The target was a DsrE family protein from Candidatus Nanohaloarchaea.

Target sequence: MSNIIFYFRQVIYPMKTVFHLSTDSSDKVSEMLGNIKNLWDDDGVDMESTAAVLNADAVKIAEKESEASEFLEPMIEAGLDLKICSNSLSGIEADRDEMIEGIEVVSSGVGELNRLQEDGYNYIRI

Starting minibinder sequence: MKTAEERLDELLELVRREASPELVKLLEDLVASMRANGQDTGPSDEFAILVAERILERARAAQ

Modelled complex:
Amino acid sequence: MSNIIFYFRQVIYPMKTVFHLSTDSSDKVSEMLGNIKNLWDDDGVDMESTAAVLNADAVKIAEKESEASEFLEPMIEAGLDLKICSNSLSGIEADRDEMIEGIEVVSSGVGELNRLQEDGYNYIRI
Amino acid sequence: MKTAEERLDELLELVRREASPELVKLLEDLVASMRANGQDTGPSDEFAILVAERILERARAAQ
Repeated sequence: MSNIIFYFRQVIYPMKTVFHLSTDSSDKVSEMLGNIKNLWDDDGVDMESTAAVLNADAVKIAEKESEASEFLEPMIEAGLDLKICSNSLSGIEADRDEMIEGIEVVSSGVGELNRLQEDGYNYIRI
Repeated sequence: MKTAEERLDELLELVRREASPELVKLLEDLVASMRANGQDTGPSDEFAILVAERILERARAAQ
């Protein structure tokens, strides 16, 4: 094996990360937000893509009237790919227009998590 | 000339007085998480400043 492989391990490797949240608990929401910012501020990490998939009760935090929207909107503008499970959105009887701008509604949260991991995303459950 | 850290500390005092307890907790938890890692806080403080200013703007508009 050549020294080139060893040197590549010392180079910052571009990463893709997906955070998964299933609850609207304020402690868990705060944990997710902090972990995203800590990851973005880690000089040893070159983030190619950061996603968050919300399912179950967590989809509520993406409502325009949610207090968490004050944090999510600036994060989306900063490059967070925020994804909402369509089935969970139907479960809380909310329309897409009640959600903050810039989100993506996906057919299922679990399906999207599987697709992202197949695309090389590292999975972090909150 | 104020640093980002000094500006954020001032904004946090205003947020504590003007925003809901839930928003205050979320913002303070975020700031504490960022500061606990021992990283250069300049860029992280600027993000928290942006969020704090949005919170204050909306709280004052609702008065």

All structures and outcomes here were computed by a prediction model, not measured, and may not reflect real binding.

## Candidate 1

Asp29→Gly/Arg58→Trp was made on the starting design, the first template (the best design so far). In the binder's helix 2, Asp29 sat near the target's like-charged Asp27; in helix 3, Arg58 formed salt bridges with the target's Glu70 and Glu73.

The pair was predicted to compromise affinity severely, and the binder could not be placed reliably. Tryptophan cannot replace those salt bridges, and glycine may have loosened the helix.

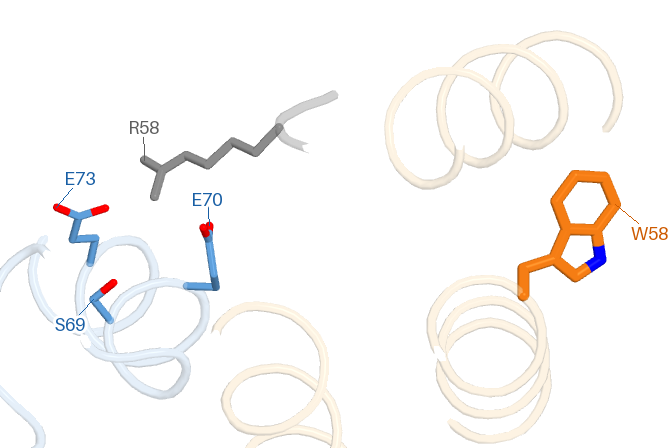
Arg58→Trp overlaid on the template's pose near the target's Glu70 and Glu73, with the old side chain gray, the new one orange and target residues blue. The close-ups each come from a single predicted structure, whose polar contacts are dashed; the text counts only contacts that most of the models share.

## Candidate 2

Asp29→Tyr/Gln39→Arg replaced the same aspartate and a loop glutamine that grazed the target's Asn38, Asp41 and Asp42.

Versus the template, it was predicted to bind worse, with an uncertain placement. Removing a repulsion and adding a positive charge near acids looked favorable on paper, so the old contacts did not explain the loss.

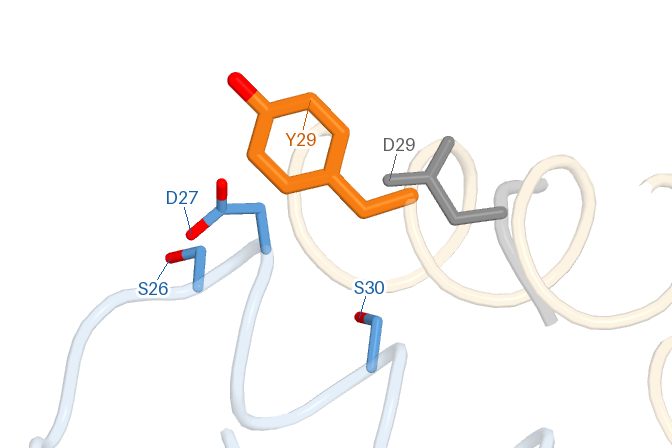
Asp29→Tyr beside the target's Ser26, Asp27 and Ser30.

## Candidate 3

Ser20→His/Leu27→Lys changed a loop serine hydrogen-bonded to the target's Glu67 and a helix 2 leucine resting on the target's Phe71.

The predicted outcome, in short, was much worse, and no dependable binding mode emerged. Lysine probably suited the aromatic surface poorly, though losing the serine may also have mattered.

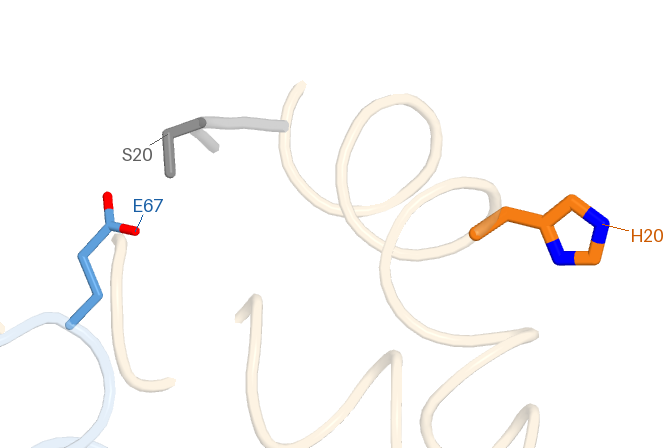
Ser20→His overlaid on the template's pose near the target's Glu67.

## Candidate 4

In Ser33→Gln/Phe47→Leu, the helix 2 serine had only brushed the target's Gly34 and Asn38, while the helix 3 phenylalanine lay against the target's Lys37, Pro74 and Met75.

As modeled, the substitutions greatly impaired binding and left the complex poorly defined. Leucine may have filled that patch less well than a broad ring, or glutamine may have crowded its neighbors.

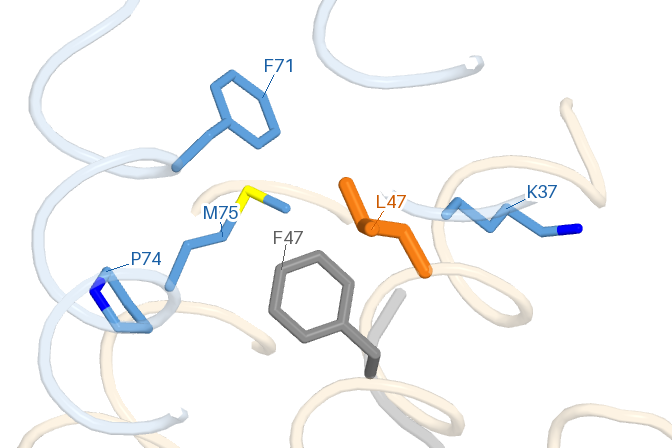
Phe47→Leu among the target's Lys37, Phe71, Pro74 and Met75.

## Candidate 5

Phe47→Ile/Arg54→Asn altered the same ring and a helix 3 arginine that paired with the target's Glu70 and Glu73 and leaned on its Pro74.

The model said this greatly weakened the interface, and it gave no trustworthy arrangement. Short, neutral asparagine probably could not reach the glutamates, and isoleucine offered less packing surface.

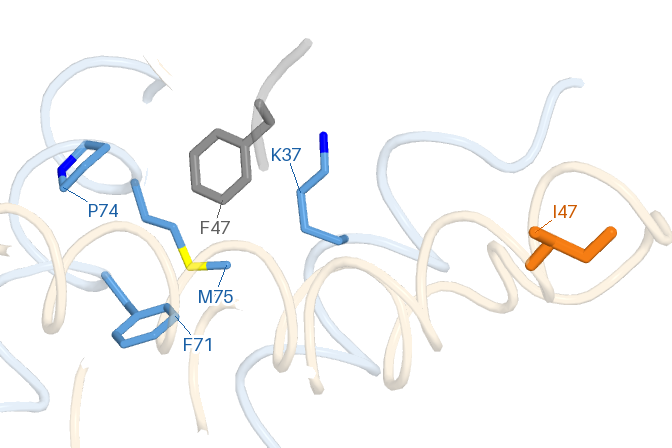
Phe47→Ile overlaid on the template's pose near the target's Lys37, Pro74 and Met75.

## Candidate 6

Glu22→Gly/Gln39→Asn replaced a helix 2 glutamate pressed against the target's Glu67, along with the lightly touching loop glutamine.

The change was predicted to help binding, and this candidate became the template. Gly22 only skimmed Glu67, and Asn39 made no lasting contact. Binder Leu26 traded the target's Ser26 for Glu67, and binder Ile55 reached the target's Phe71. Relief of repulsion between the glutamates was the likeliest reason, although neither substitution was tested alone.

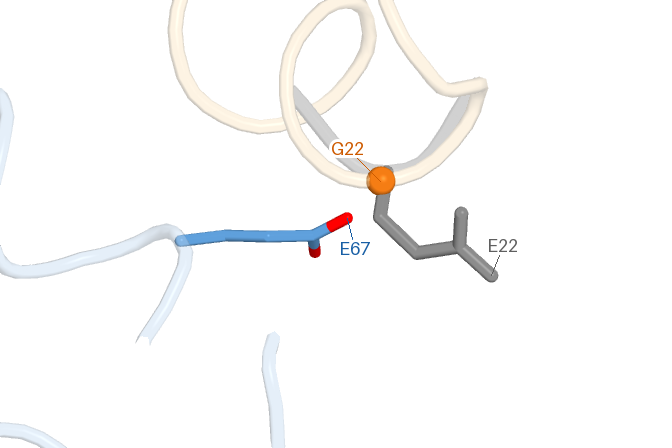
Glu22→Gly next to the target's Glu67.

## Candidate 7

Val51→Tyr/Arg58→Gln involved two helix 3 residues. Val51 touched the target's Phe71 and Pro74. Arg58 now bridged to the target's Glu70 and hydrogen-bonded to its Ser69 and the backbone of its Lys64 and Ser66.

The substitutions were expected to compromise affinity badly, and the binder's position became uncertain. Tyrosine may have been too large for the valine's space, while glutamine lacked arginine's charge and reach.

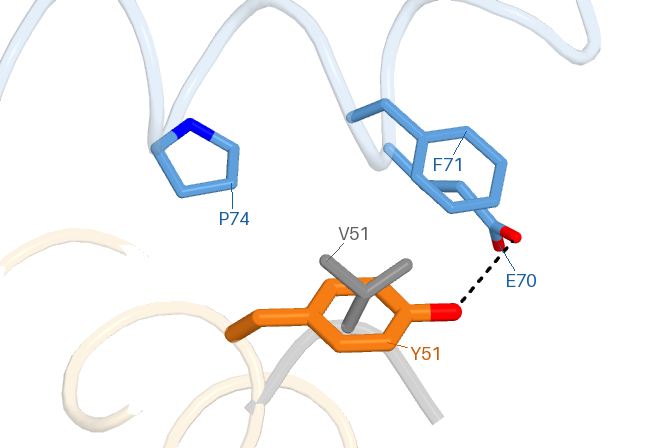
Val51→Tyr by the target's Glu70, Phe71 and Pro74.

## Candidate 8

Leu23→His/Ser44→Ile changed a helix 2 leucine lying against the target's Glu67 and a loop serine hydrogen-bonded to the target's Asp41.

Compared with the template, it was predicted to bind far better, and both substitutions were carried forward. His23 kept the packing and added hydrogen bonds to the target's Glu67 backbone and Glu70. Ile44 had no persistent contact, and binder Arg54 lost its bridge to Glu70. A hydrogen-bonding ring probably suited this acidic spot better than leucine, though its share of the gain was not isolated.

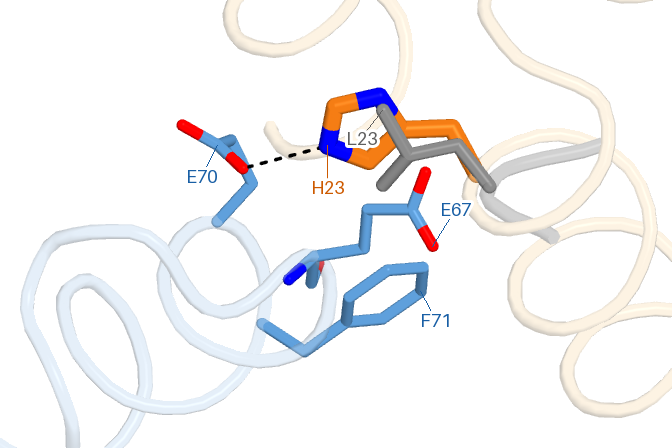
Leu23→His beside the target's Glu67, Glu70 and Phe71.

## Candidate 9

In Leu30→Tyr/Asp45→Tyr, the helix 2 leucine had rested on the target's Phe71, and the loop aspartate had no regular partner.

In a word, the prediction was worse. Tyr30 kept Phe71 and added the target's Leu33 and Gly34, while Tyr45 stayed unengaged. However, binder Ser20 and His23 lost their hydrogen bonds to the target's Glu67 and Glu70. The larger ring may have nudged helix 2 out of position.

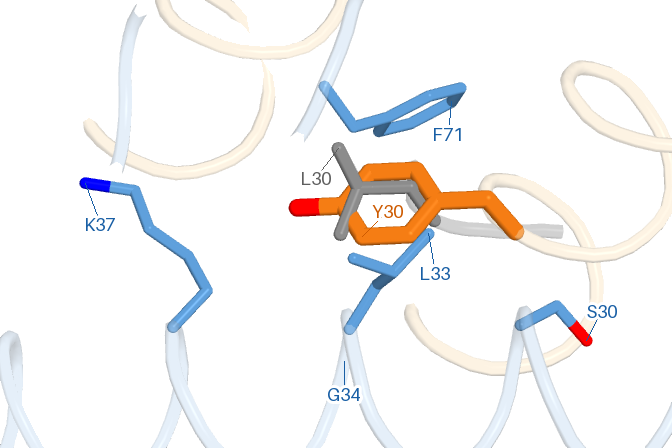
Leu30→Tyr near the target's Leu33, Gly34 and Phe71.

## Candidate 10

Ile44→Val/Ile55→Met replaced a loop residue with no steady partner and a helix 3 isoleucine seated on the target's Glu70 and Phe71.

In the model, the pair appeared to impair binding sharply, leaving no credible docked structure. Position 55 was the likelier cause, since flexible methionine may not reproduce the fit of a compact, branched side chain.

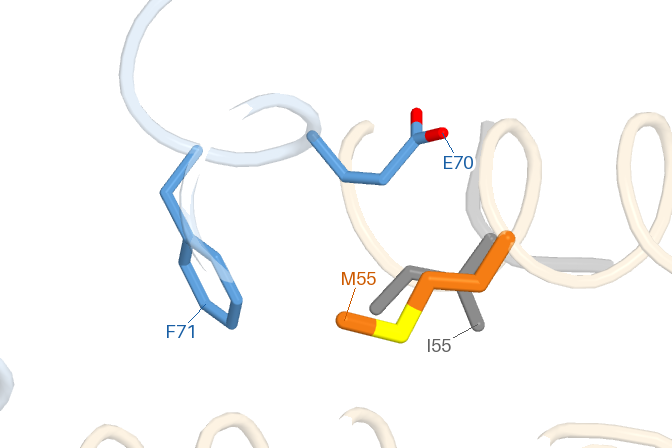
Ile55→Met by the target's Glu70 and Phe71.

## Candidate 11

Ala48→Pro/Ile49→Val changed two residues early in helix 3, neither in sustained contact with the target.

According to the model, this strengthened the interface, and the candidate became the template. The new residues also stayed clear of the target, but binder Leu30 gained contact with the target's Lys37. The effect was presumably indirect, perhaps a small adjustment in how the binder's helices sat together.

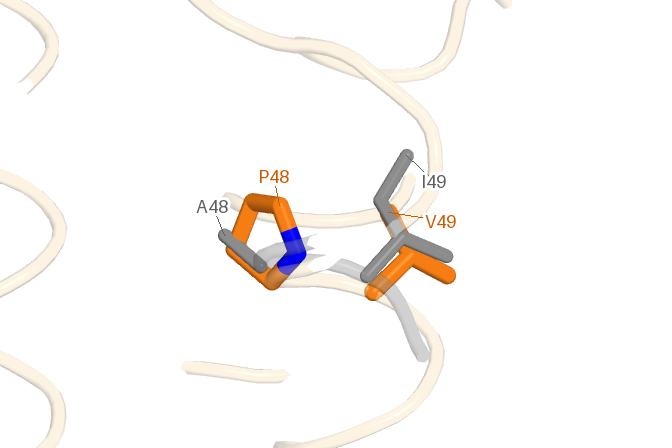
Ala48→Pro and Ile49→Val, with no target residue close enough to draw.

## Candidate 12

Lys25→Leu/Arg58→Tyr replaced a helix 2 lysine salt-bridged to the target's Asp27, and the arginine that held the target's Glu70 and the backbone of its Glu65 and Ser66.

The change was predicted to hurt binding greatly, and the model could not settle on a placement. Removing two positive charges that faced acidic partners probably explained the loss.

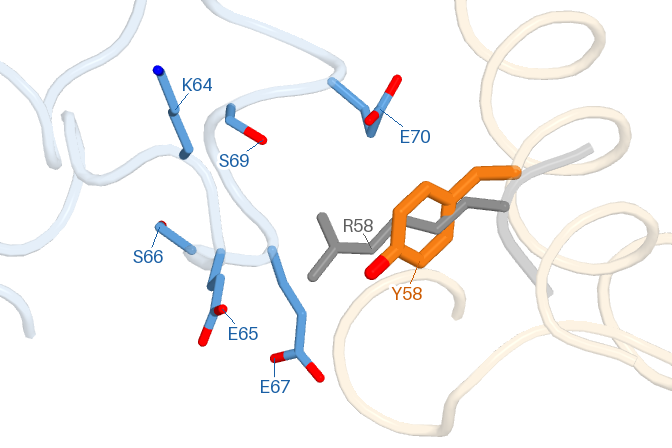
Arg58→Tyr near the target's Glu65, Ser66 and Glu70.

## Candidate 13

Ser20→Glu/Leu30→Val altered the serine bonded to the target's Glu67 and the leucine touching the target's Lys37 and Phe71.

The substitutions lowered predicted affinity. Glu20 found no stable partner, and Val30 kept Phe71 but exchanged Lys37 for the target's Ser30 and Leu33. Binder His23 lost both hydrogen bonds. Glu67 may have repelled the new glutamate, or the shorter valine may have shifted helix 2.

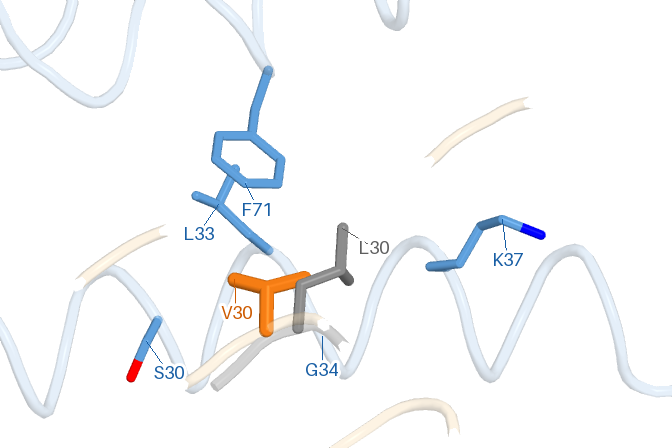
Leu30→Val among the target's Ser30, Leu33, Lys37 and Phe71.

## Candidate 14

Asn37→Met/Ile55→Gln changed a helix 2 asparagine hydrogen-bonded to the target's Asn38, plus the isoleucine on the target's Glu70 and Phe71.

Against the template, it was computed to bind far worse, with no reliable geometry. Methionine could not keep the hydrogen bond, and glutamine, like methionine earlier at position 55, may have fitted Phe71 less snugly than isoleucine.

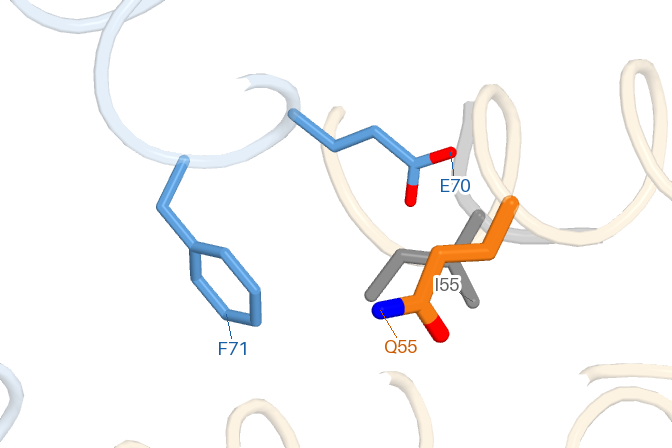
Ile55→Gln beside the target's Glu70 and Phe71.

## Candidate 15

In Asp45→Tyr/Phe47→Leu, the aspartate had by now formed a salt bridge with the target's Lys37, despite lying near its Asp41. Phe47 still covered the target's Lys37, Pro74 and Met75.

Summed up, the prediction was far worse. Tyr45 made no consistent contact, and binder His23 lost its bond to the target's Glu70. Leu47 kept all three of the ring's partners, so any cost there presumably lay in the quality of fit. The missing salt bridge may also have contributed.

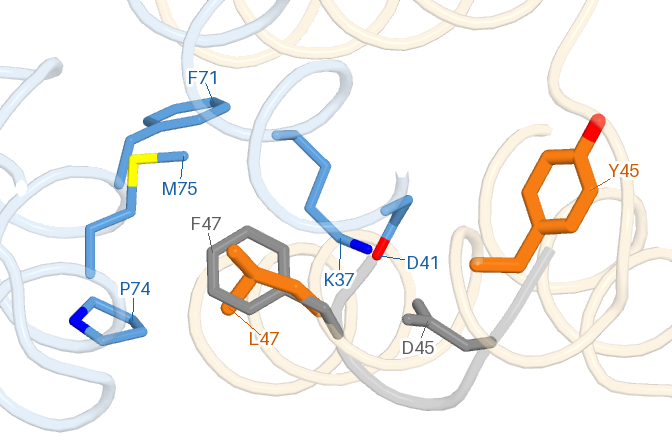
Phe47→Leu and Asp45→Tyr near the target's Lys37, Asp41, Pro74 and Met75.

## Candidate 16

Ser20→Lys/His23→Lys replaced two residues hydrogen-bonded to the target's Glu67, the histidine also bonding to its Glu70.

This pair was modeled as strongly impairing binding. The binder shifted, with Lys20 just reaching the target's Asp43 and Lys23 grazing its Gln10, Val11, Gly44 and Asp46. Positive charge apparently could not stand in for well-placed hydrogen bonds.

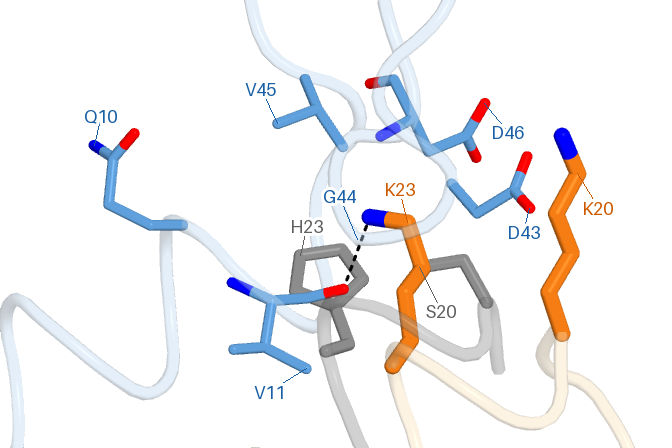
His23→Lys and Ser20→Lys near the target's Gln10, Val11, Asp43 and Asp46, with the template overlaid on the candidate.

## Final design

Candidate 11 was best overall, with a confidently modeled interface and far better predicted binding than the start. It carried Glu22→Gly/Leu23→His/Gln39→Asn/Ser44→Ile/Ala48→Pro/Ile49→Val.

Final sequence: MKTAEERLDELLELVRREASPGHVKLLEDLVASMRANGNDTGPIDEFPVLVAERILERARAAQ

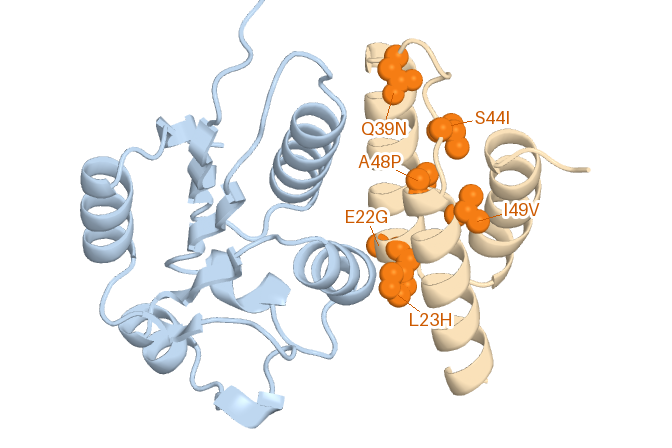
The final complex, with the target pale blue, the binder pale orange and side chains that differ from the start as orange spheres.

## What the predictions favored

Substitutions always came in pairs, so preferences at single positions remained inferences.

The predictions favored a snug hydrophobic center: binder Leu26, Leu27, Leu30, Val51 and Ile55 around the target's Phe71, and binder Phe47 across its Lys37, Pro74 and Met75. Every candidate that altered position 27, 30, 47, 51 or 55 fared worse, even with another nonpolar residue.

The acidic rim favored precisely placed polar groups. Binder Ser20 and His23 hydrogen-bonded to the target's Glu67, with His23 also reaching Glu70. Binder Arg58, Arg54 and Lys25 paired with the target's Glu70, Glu73 and Asp27, respectively. Elsewhere, binder Asn37 bonded to the target's Asn38, and binder Asp45 to its Lys37.

The predictions argued against acidic residues at binder positions 20 and 22 beside the target's Glu67, against neutralizing the binder's salt bridges, and against trading Ser20 and His23 for lysines simply because the target surface was negative.